Interviewer: One glutamate, on a helical stretch of a bacterial DUF427 domain-containing protein, is surrounded by both chains of an antibody Fv. These are the sequences, numbered sequentially along each chain.

Target: MRATFNGQTLAESDATVVVEGNHYFPPESVDWELLEATDTHTTCPWKGVASYWSVADAGPEAKDVAWAYPDPKDAAKEITNHVAFWRGVVVEP

Starting Fv: VH: EVQLVESGGGLVKPGGSLKLSCAASGFTLSSYGMSWVRQTPEKRLEWVAMISKHLGLTYYPDSVKGRFTISRDNAKNTLYLQMSSLRSEDTAMYYCARSGALRGFEYWGQGTLVTVSA VL: DIQMTQSPASQSASLGESVTITCLASQTVSKELAWYQQKPGKSPQLLIYAIDKLYDGVPSRFSGSGSGTKFSFKISSLQAEDFVSYYCQQRLLGRLTFGGGTKLEIK

Predicted complex (target, then binder):
């Protein structure tokens, strides 16, 4: 699996975990230098609190396009710090 | 305002070890990706280690993997390169550099010289 | 790892001329393609980032272009201070490779 945004490769792994149709990339497969943490948080009843990242220096369409659960609830422990992508990020084999 | 100052270089015999330091000021070290880049006597630039800003994940090229270790001490705002099993081809000027996202290496130190010779 | 083949290794030119330096990647790379200048006895200095973006304070006579595997760096209207060394650098998934360098010499 590979996650790309506007010609940049954000993550690549053959070991993603699929949860609710989203590919969660292992943290070591993510290019964290391309990402900037934001103050956006959401709460999932069974996964816990998600933190969000934007693609750095890529404008408003790149805001909050990545999320992860740094301290998930027990049912989601396998995706701790794994990163999923949405919106303008292309996730494909 | 941003400064990177390397130290710890010197003369070392083949098979020896050396630990380089990079003192950072003007920014919080853990908020940025940091790299070590060396320049050989032939003037080639070679990346040798990187530590990521978020989780502190480390990356190395095959040429030094298993011999070099990058680390940081956030309390001292200092980056390190532990080198072991040194070879003559490791002779170089060693720079620390701060990674930007798309911006490459905006900030470099002055370098510290490592000479590996019998 | 990705190989970066930089050419030429050296180039002679006169003041006011233009020169082009190229880097060829062994495979398609990301937009994280940069160009550095290095003066004798100094560390490298960033000139161009993201293929074609001029770093702050860099004169507009410097430019970059390219895509995929082939990238070019051009200096228009060479000044005396430009006769130094230049390097390209790619970055993909946290791993970095530099070109072999180009030494620019005054004729």
């Amino acid at each position: 699996m590979r996650a790309t945004f506007n010609g940049q490769t954000l993550a690549e792994s053959d070991a993603t975990v699929v949860v609710e149709g989203n590919h969660y990339f292992p943290p070591e497969s993510v290019d964290w230098e391309l990402l900037e943490a934001t103050d956006t948080h959401t709460t999932c009843p069974w996964k816990g609190v998600a933190s969000y990242w934007s693609v750095a220096d890529a404008g408003p369409e790149a805001k909050d396009v990545a999320w992860a659960y740094p301290d998930p609830k027990d049912a989601a422990k396998e995706i701790t710090n794994h990163v999923a992508f949405w919106r303008g990020v292309v996730v494909e084999p | 305002e941003v400064q990177l100052v390397e130290s710890g270089g010197g003369l070392v015999k083949p098979g020896g070890s050396l630990k380089l330091s990079c003192a950072a000021s003007g920014f919080t070290l853990s908020s940025y990706g940091m790299s070590w880049v060396r320049q050989t006597p032939e003037k080639r630039l070679e990346w040798v280690a990187m530590i990521s800003k978020h989780l502190g994940l480390t990356y190395y090229p095959d040429s030094v993997k298993g011999r070099f270790t990058i680390s940081r001490d956030n309390a001292k705002n200092t980056l390190y390169l532990q080198m072991s099993s040194l070879r003559s081809e490791d002779t170089a000027m060693y720079y620390c550099a701060r990674s930007g996202a798309l911006r490459g290496f905006e900030y470099w130190g002055q370098g510290t010289l490592v000479t590996v010779s019998a | 790892d990705i190989q970066m083949t930089q050419s030429p290794a050296s180039q002679s030119a006169s003041l006011g001329e233009s020169v082009t330096i190229t880097c060829l990647a062994s495979q398609t790379v990301s937009k994280e393609l940069a160009w550095y200048q290095q003066k004798p006895g100094k560390s490298p200095q960033l000139l161009i980032y993201a293929i074609d973006k001029l770093y702050d304070g860099v004169p507009s006579r410097f430019s970059g272009s390219g895509s995929g595997t082939k990238f070019s760096f051009k200096i228009s209207s060479l000044q005396a201070e430009d006769f130094v060394s230049y390097y390209c650098q790619q970055r993909l998934l946290g791993r970095l490779t530099f070109g072999g360098g180009t030494k620019l010499e005054i004729k």

What holds that glutamate?

Designer: It is target E33, which meets the backbones of VH G33 and K53 and the side chains of VH M50, VH A101 and VL R91. All structures here are computed, and every verdict on binding is a prediction from a modelled interface. Each mutant is compared with the reference, the best design so far.

Interviewer: Is the VH G33→I mutant worth pursuing for binding?

Designer: No, it is predicted to bind far worse. This CDR-H1 glycine makes a backbone hydrogen bond to target E33, and with isoleucine no reliable pose emerges. A branched side chain probably crowds that close approach.

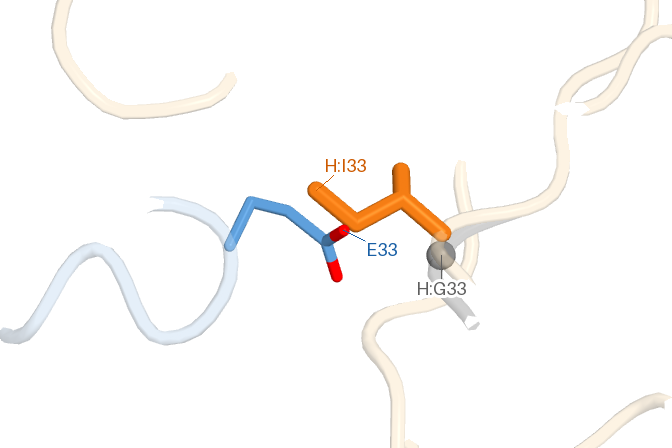
VH G33→I laid onto the reference pose beside target E33, with the old side chain gray, the new one orange and target residues blue. The close-ups each come from a single predicted structure, whose polar contacts are dashed; the description keeps to bonds found in a majority of the models.

Interviewer: Would VL V29→I lose grip on the target?

Designer: No, its predicted grip stays about the same. Neither residue makes steady target contact from this spot in CDR-L1. VL E32 loses its hydrogen bond to target Q8, apparently at little cost.

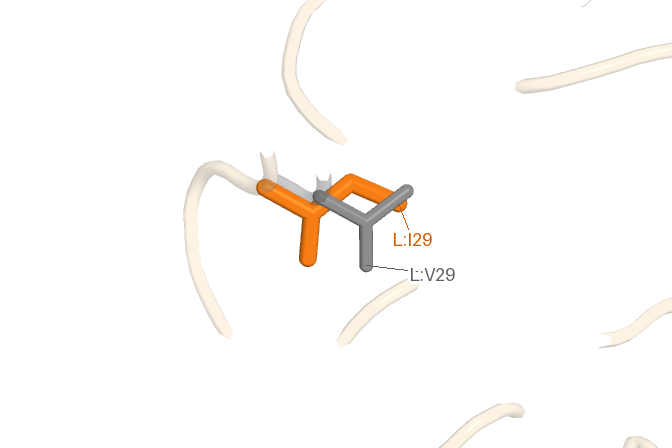
VL V29→I, with no target residue close enough to draw.

Interviewer: I'm tempted to drop VH H54→K. Would that mean missing a better binder?

Designer: No, predicted binding declines sharply, and the complex has no dependable pose. The CDR-H2 histidine has no steady target contact in the reference, so the contacts don't explain this.

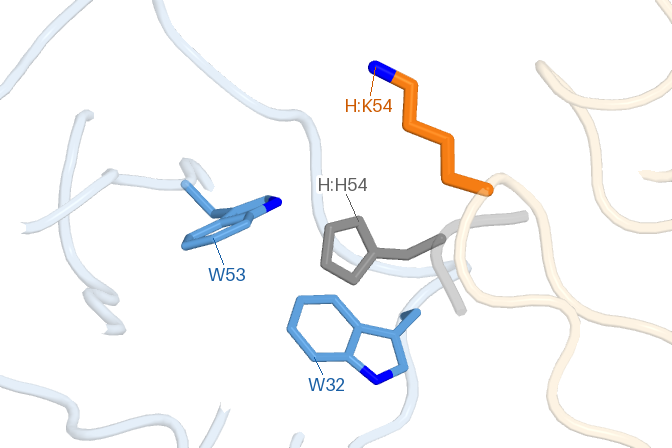
VH H54→K laid onto the reference pose, with target W32 and W53.

Interviewer: Is the effect of VL L92→R on affinity positive, negative or null?

Designer: Essentially null, as predicted. The CDR-L3 leucine only grazes target T9. Arginine forms a salt bridge with target E12 but also sits near target R2, so attraction and repulsion may cancel.

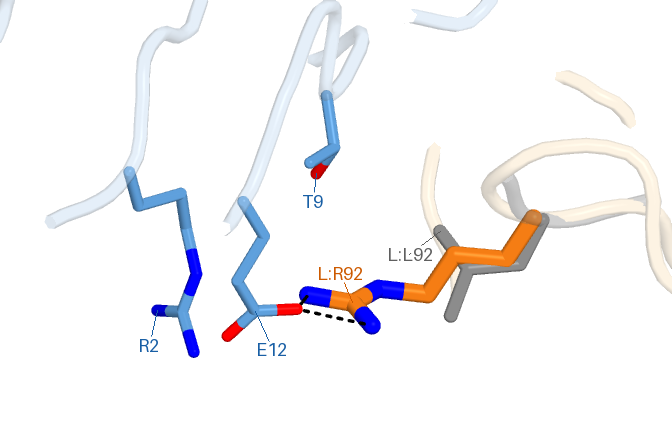
VL L92→R with target R2, T9 and E12.

Interviewer: Does VH A101→G merit pursuing?

Designer: Yes, it is predicted to bind better and becomes the reference. In CDR-H3, alanine rests against target E33, whereas glycine just brushes E33 and L34. VH L55 now packs against target N81, VH L57 against target P27, and VL E32 is no longer close to the like charge of target D31. Removing the methyl may let the other loops settle in.

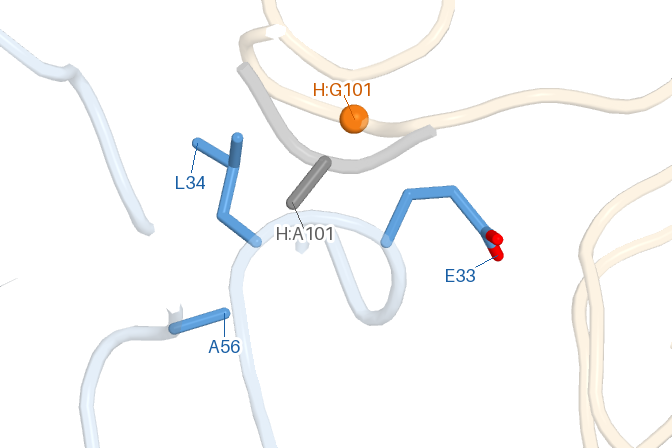
VH A101→G with target E33, L34 and A56.

Interviewer: Would VL L93→M loosen the hold?

Designer: Yes, greatly, in the prediction. This CDR-L3 leucine lies against target T9, A11 and E12, along a strand. Methionine keeps T9 and A11 but trades E12 for V30 and D31, and VH Y59 loses a hydrogen bond to the target E28 backbone. Being hydrophobic seems insufficient without leucine's shape.

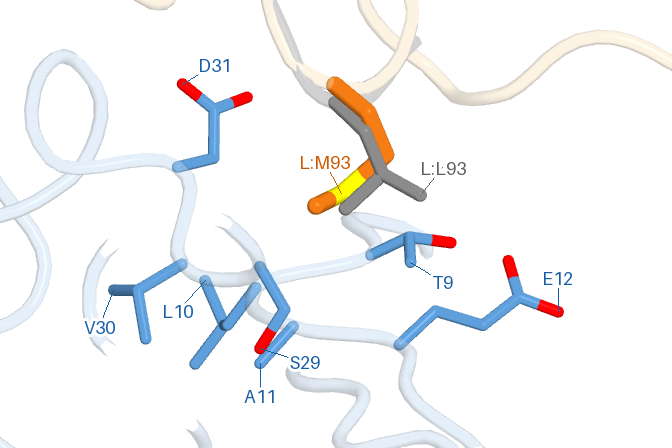
VL L93→M with target T9 through E12 and S29 through D31.

Interviewer: If I drop VH G101→L, am I missing a better binder?

Designer: No, computed binding declines. Leucine presses on target E33 where glycine barely reaches it, but VH Y59 loses its bond to the target E28 backbone and VL E32 comes off target L34. A side chain here seems to cost contacts elsewhere.

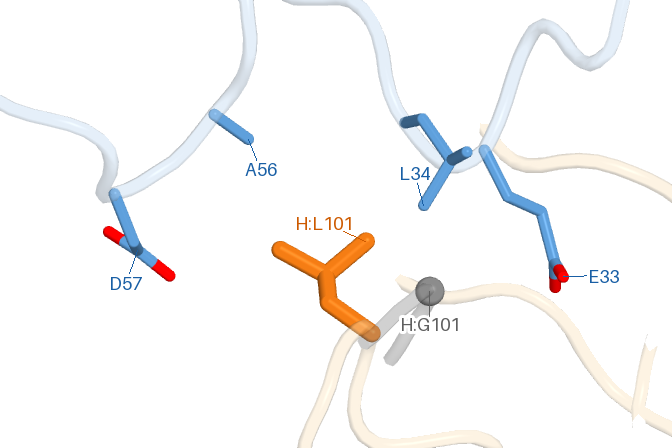
VH G101→L with target E33, L34, A56 and D57.

Interviewer: Is VH S99→Y positive, negative or null for affinity?

Designer: About null in the model. In CDR-H3, tyrosine turns serine's glancing contact with target E33 into packing. However, VH L55 leaves target W32 and VL E32 nears target D31 again, which may offset any gain.

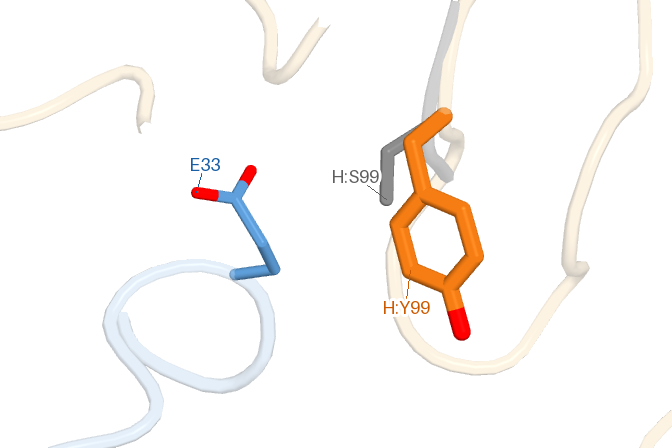
VH S99→Y with target E33.

Interviewer: Is VL R91→L worth following up?

Designer: No, it is expected to bind worse. The CDR-L3 arginine forms a salt bridge with target D31 and packs against E33, a natural fit for an acidic patch. Leucine hardly reaches D31, which now has VL E32's like charge nearby. A new hydrogen bond from VH S99 to target E33 apparently cannot compensate.

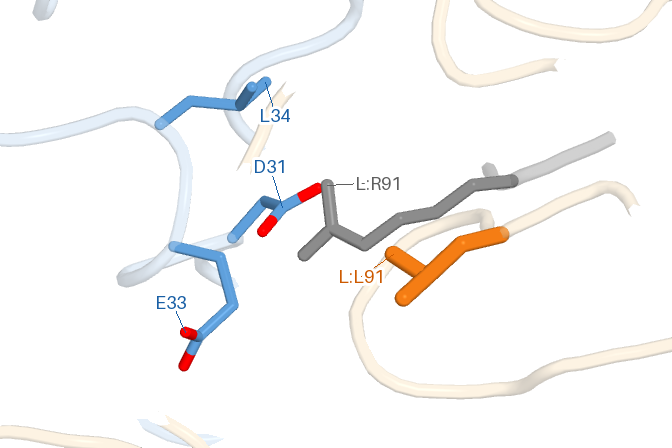
VL R91→L with target D31, E33 and L34.

Interviewer: Would VL L93→P lose grip?

Designer: Yes, its predicted grip is far looser. Proline gives up leucine's contacts with target T9, A11 and E12 for S29, V30 and D31. VH L102 gains packing on target Q8, but VH M50 comes off target E33. The ring probably cannot reach the strand and may reshape the loop.

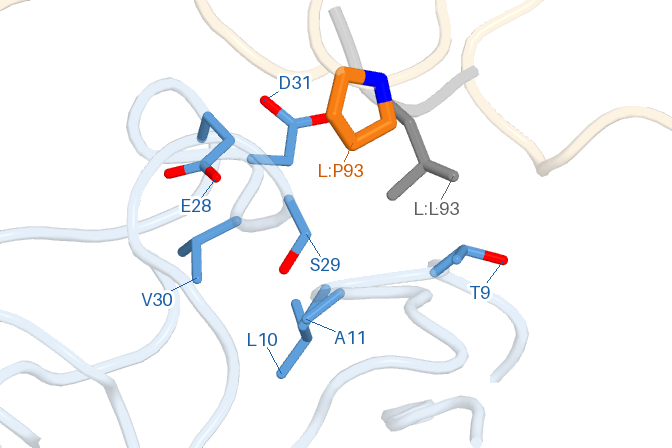
VL L93→P with target T9 through A11 and E28 through D31.

Interviewer: Would leaving out VL L93→K cost me a better binder?

Designer: No, predicted binding falls steeply. Lysine replaces leucine's packing with a salt bridge to target E12, next to the like charge of target R2. VH S99 gains a hydrogen bond to target E33, but VH G33 and K53 both lose their backbone bonds to it. All three replacements suggest that leucine's fit helps position the whole Fv.

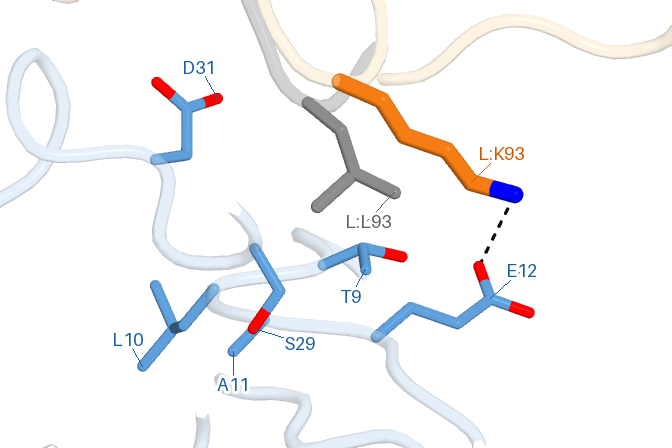
VL L93→K with target T9 through E12, S29 and D31.

Interviewer: Which way does VL R91→S move affinity, if at all?

Designer: The predicted effect is strongly negative. Arginine's salt bridge to target D31 and packing on E33 give way to no credible pose at all. Leucine and serine both lack the charge, and serine also lacks bulk, which may explain its larger loss.

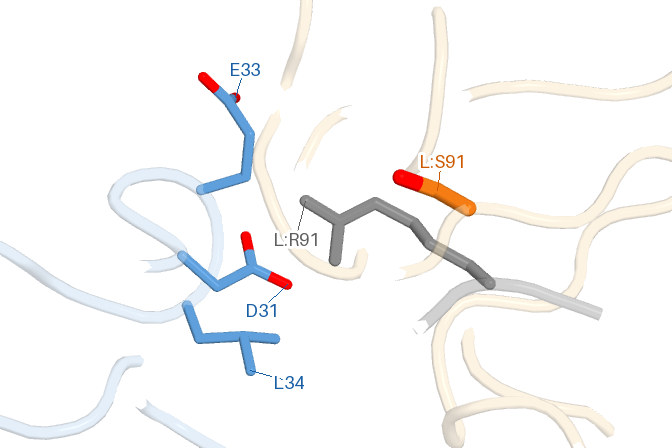
VL R91→S with target D31, E33 and L34.

Interviewer: Is VH M50→E worth pursuing?

Designer: Yes, it is predicted to bind better and becomes the reference. The local contacts don't explain it, since a CDR-H2 methionine packed against target E33 becomes a like charge beside it. VL E32 also nears target D31, and VL K31 loses its bond to the target N6 backbone. The benefit may come from elsewhere: VH L102 packs against target Q8, and VL S30 hydrogen-bonds to the target T9 backbone.

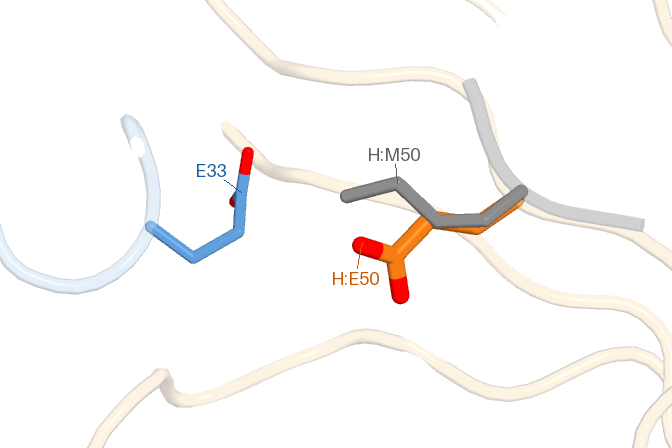
VH M50→E with target E33.

Interviewer: Would VH G101→A weaken the grip now?

Designer: Yes, by a large predicted margin. Alanine packs against target E33 again, and VH Y59 gains a bond to the target V30 backbone. But VH H54, which in this reference lies against target W32 and W53, loses both, and VH L55 leaves target N81. Even a methyl here appears to displace CDR-H2.

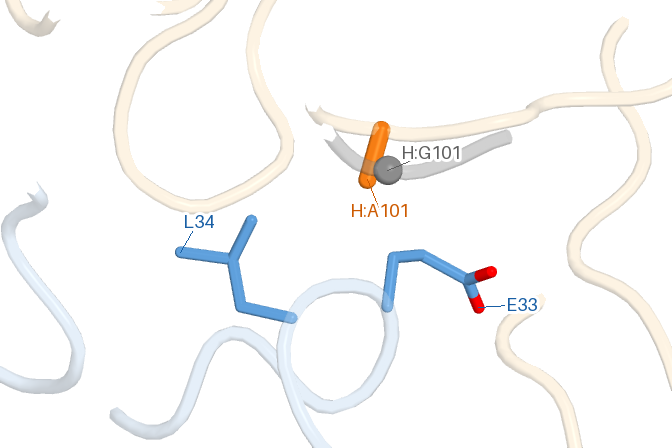
VH G101→A with target E33 and L34.

Interviewer: Suppose I drop VH G33→S. Do I miss a better binder?

Designer: No, modelled binding declines. Serine still hydrogen-bonds to target E33, the VH G101 backbone joins in, and VH L102 gains target L34. Yet VH K53 loses its backbone bond and packing with E33, plus its bond to the target L35 backbone. As with isoleucine, there seems to be too little room for a side chain.

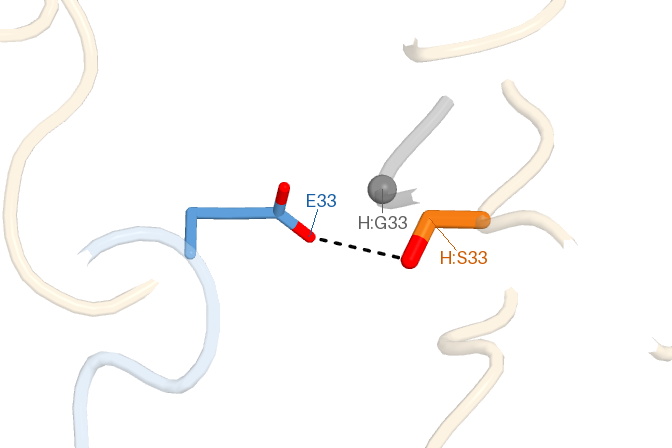
VH G33→S with target E33.

Interviewer: Is VL G94→N positive, negative or null?

Designer: Positive in the prediction, so it becomes the reference. The CDR-L3 glycine skims target D31, while asparagine lightly touches E28, V30 and D31. It may fill out the edge of the interface, though such faint contacts don't establish a reason.

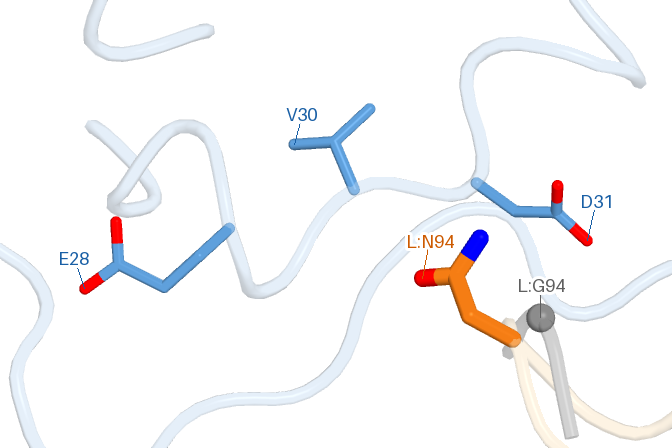
VL G94→N with target E28, V30 and D31.

Interviewer: Which design comes out best overall?

Designer: The one carrying VH M50→E/A101→G and VL G94→N. It is predicted to bind far better than the start, with a confidently modelled interface.

Final Fv: VH: EVQLVESGGGLVKPGGSLKLSCAASGFTLSSYGMSWVRQTPEKRLEWVAEISKHLGLTYYPDSVKGRFTISRDNAKNTLYLQMSSLRSEDTAMYYCARSGGLRGFEYWGQGTLVTVSA VL: DIQMTQSPASQSASLGESVTITCLASQTVSKELAWYQQKPGKSPQLLIYAIDKLYDGVPSRFSGSGSGTKFSFKISSLQAEDFVSYYCQQRLLNRLTFGGGTKLEIK

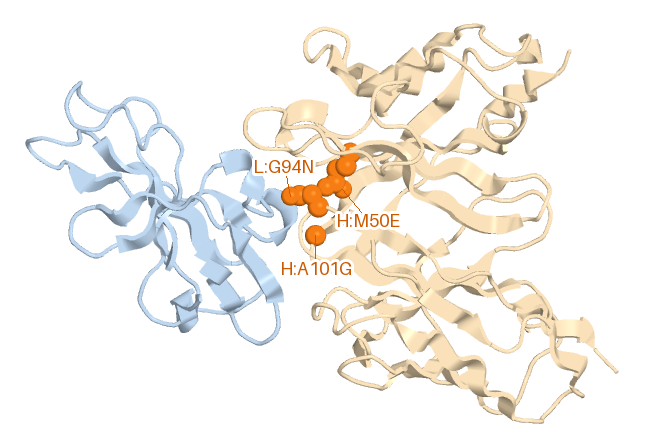
The whole final complex, with the target pale blue, the binder pale orange and side chains that differ from the start as orange spheres.

Interviewer: So what does this target want from a binder?

Designer: The predictions favor room around target E33, with glycine at VH 33 and 101 and backbone hydrogen bonds from VH G33 and K53. They favor arginine at VL 91, long and positive, for target D31, and leucine at VL 93 against target T9 and A11.

Around that core, VH H54 covers target W32 and W53, VH L55 and L57 meet target P27, and VH Y59, VL S30 and VL K31 hydrogen-bond to the target backbone. Glutamate at VH 50 and asparagine at VL 94 are favored for less certain reasons, while VL 29, VL 92 and VH 99 tolerate the one change tried at each.

The predictions argue against adding side chains at those two glycines, removing the arginine, replacing VL L93 or putting lysine at VH 54. They also caution against trusting a new salt bridge or hydrogen bond on its own, since it may come at the expense of the surrounding fit.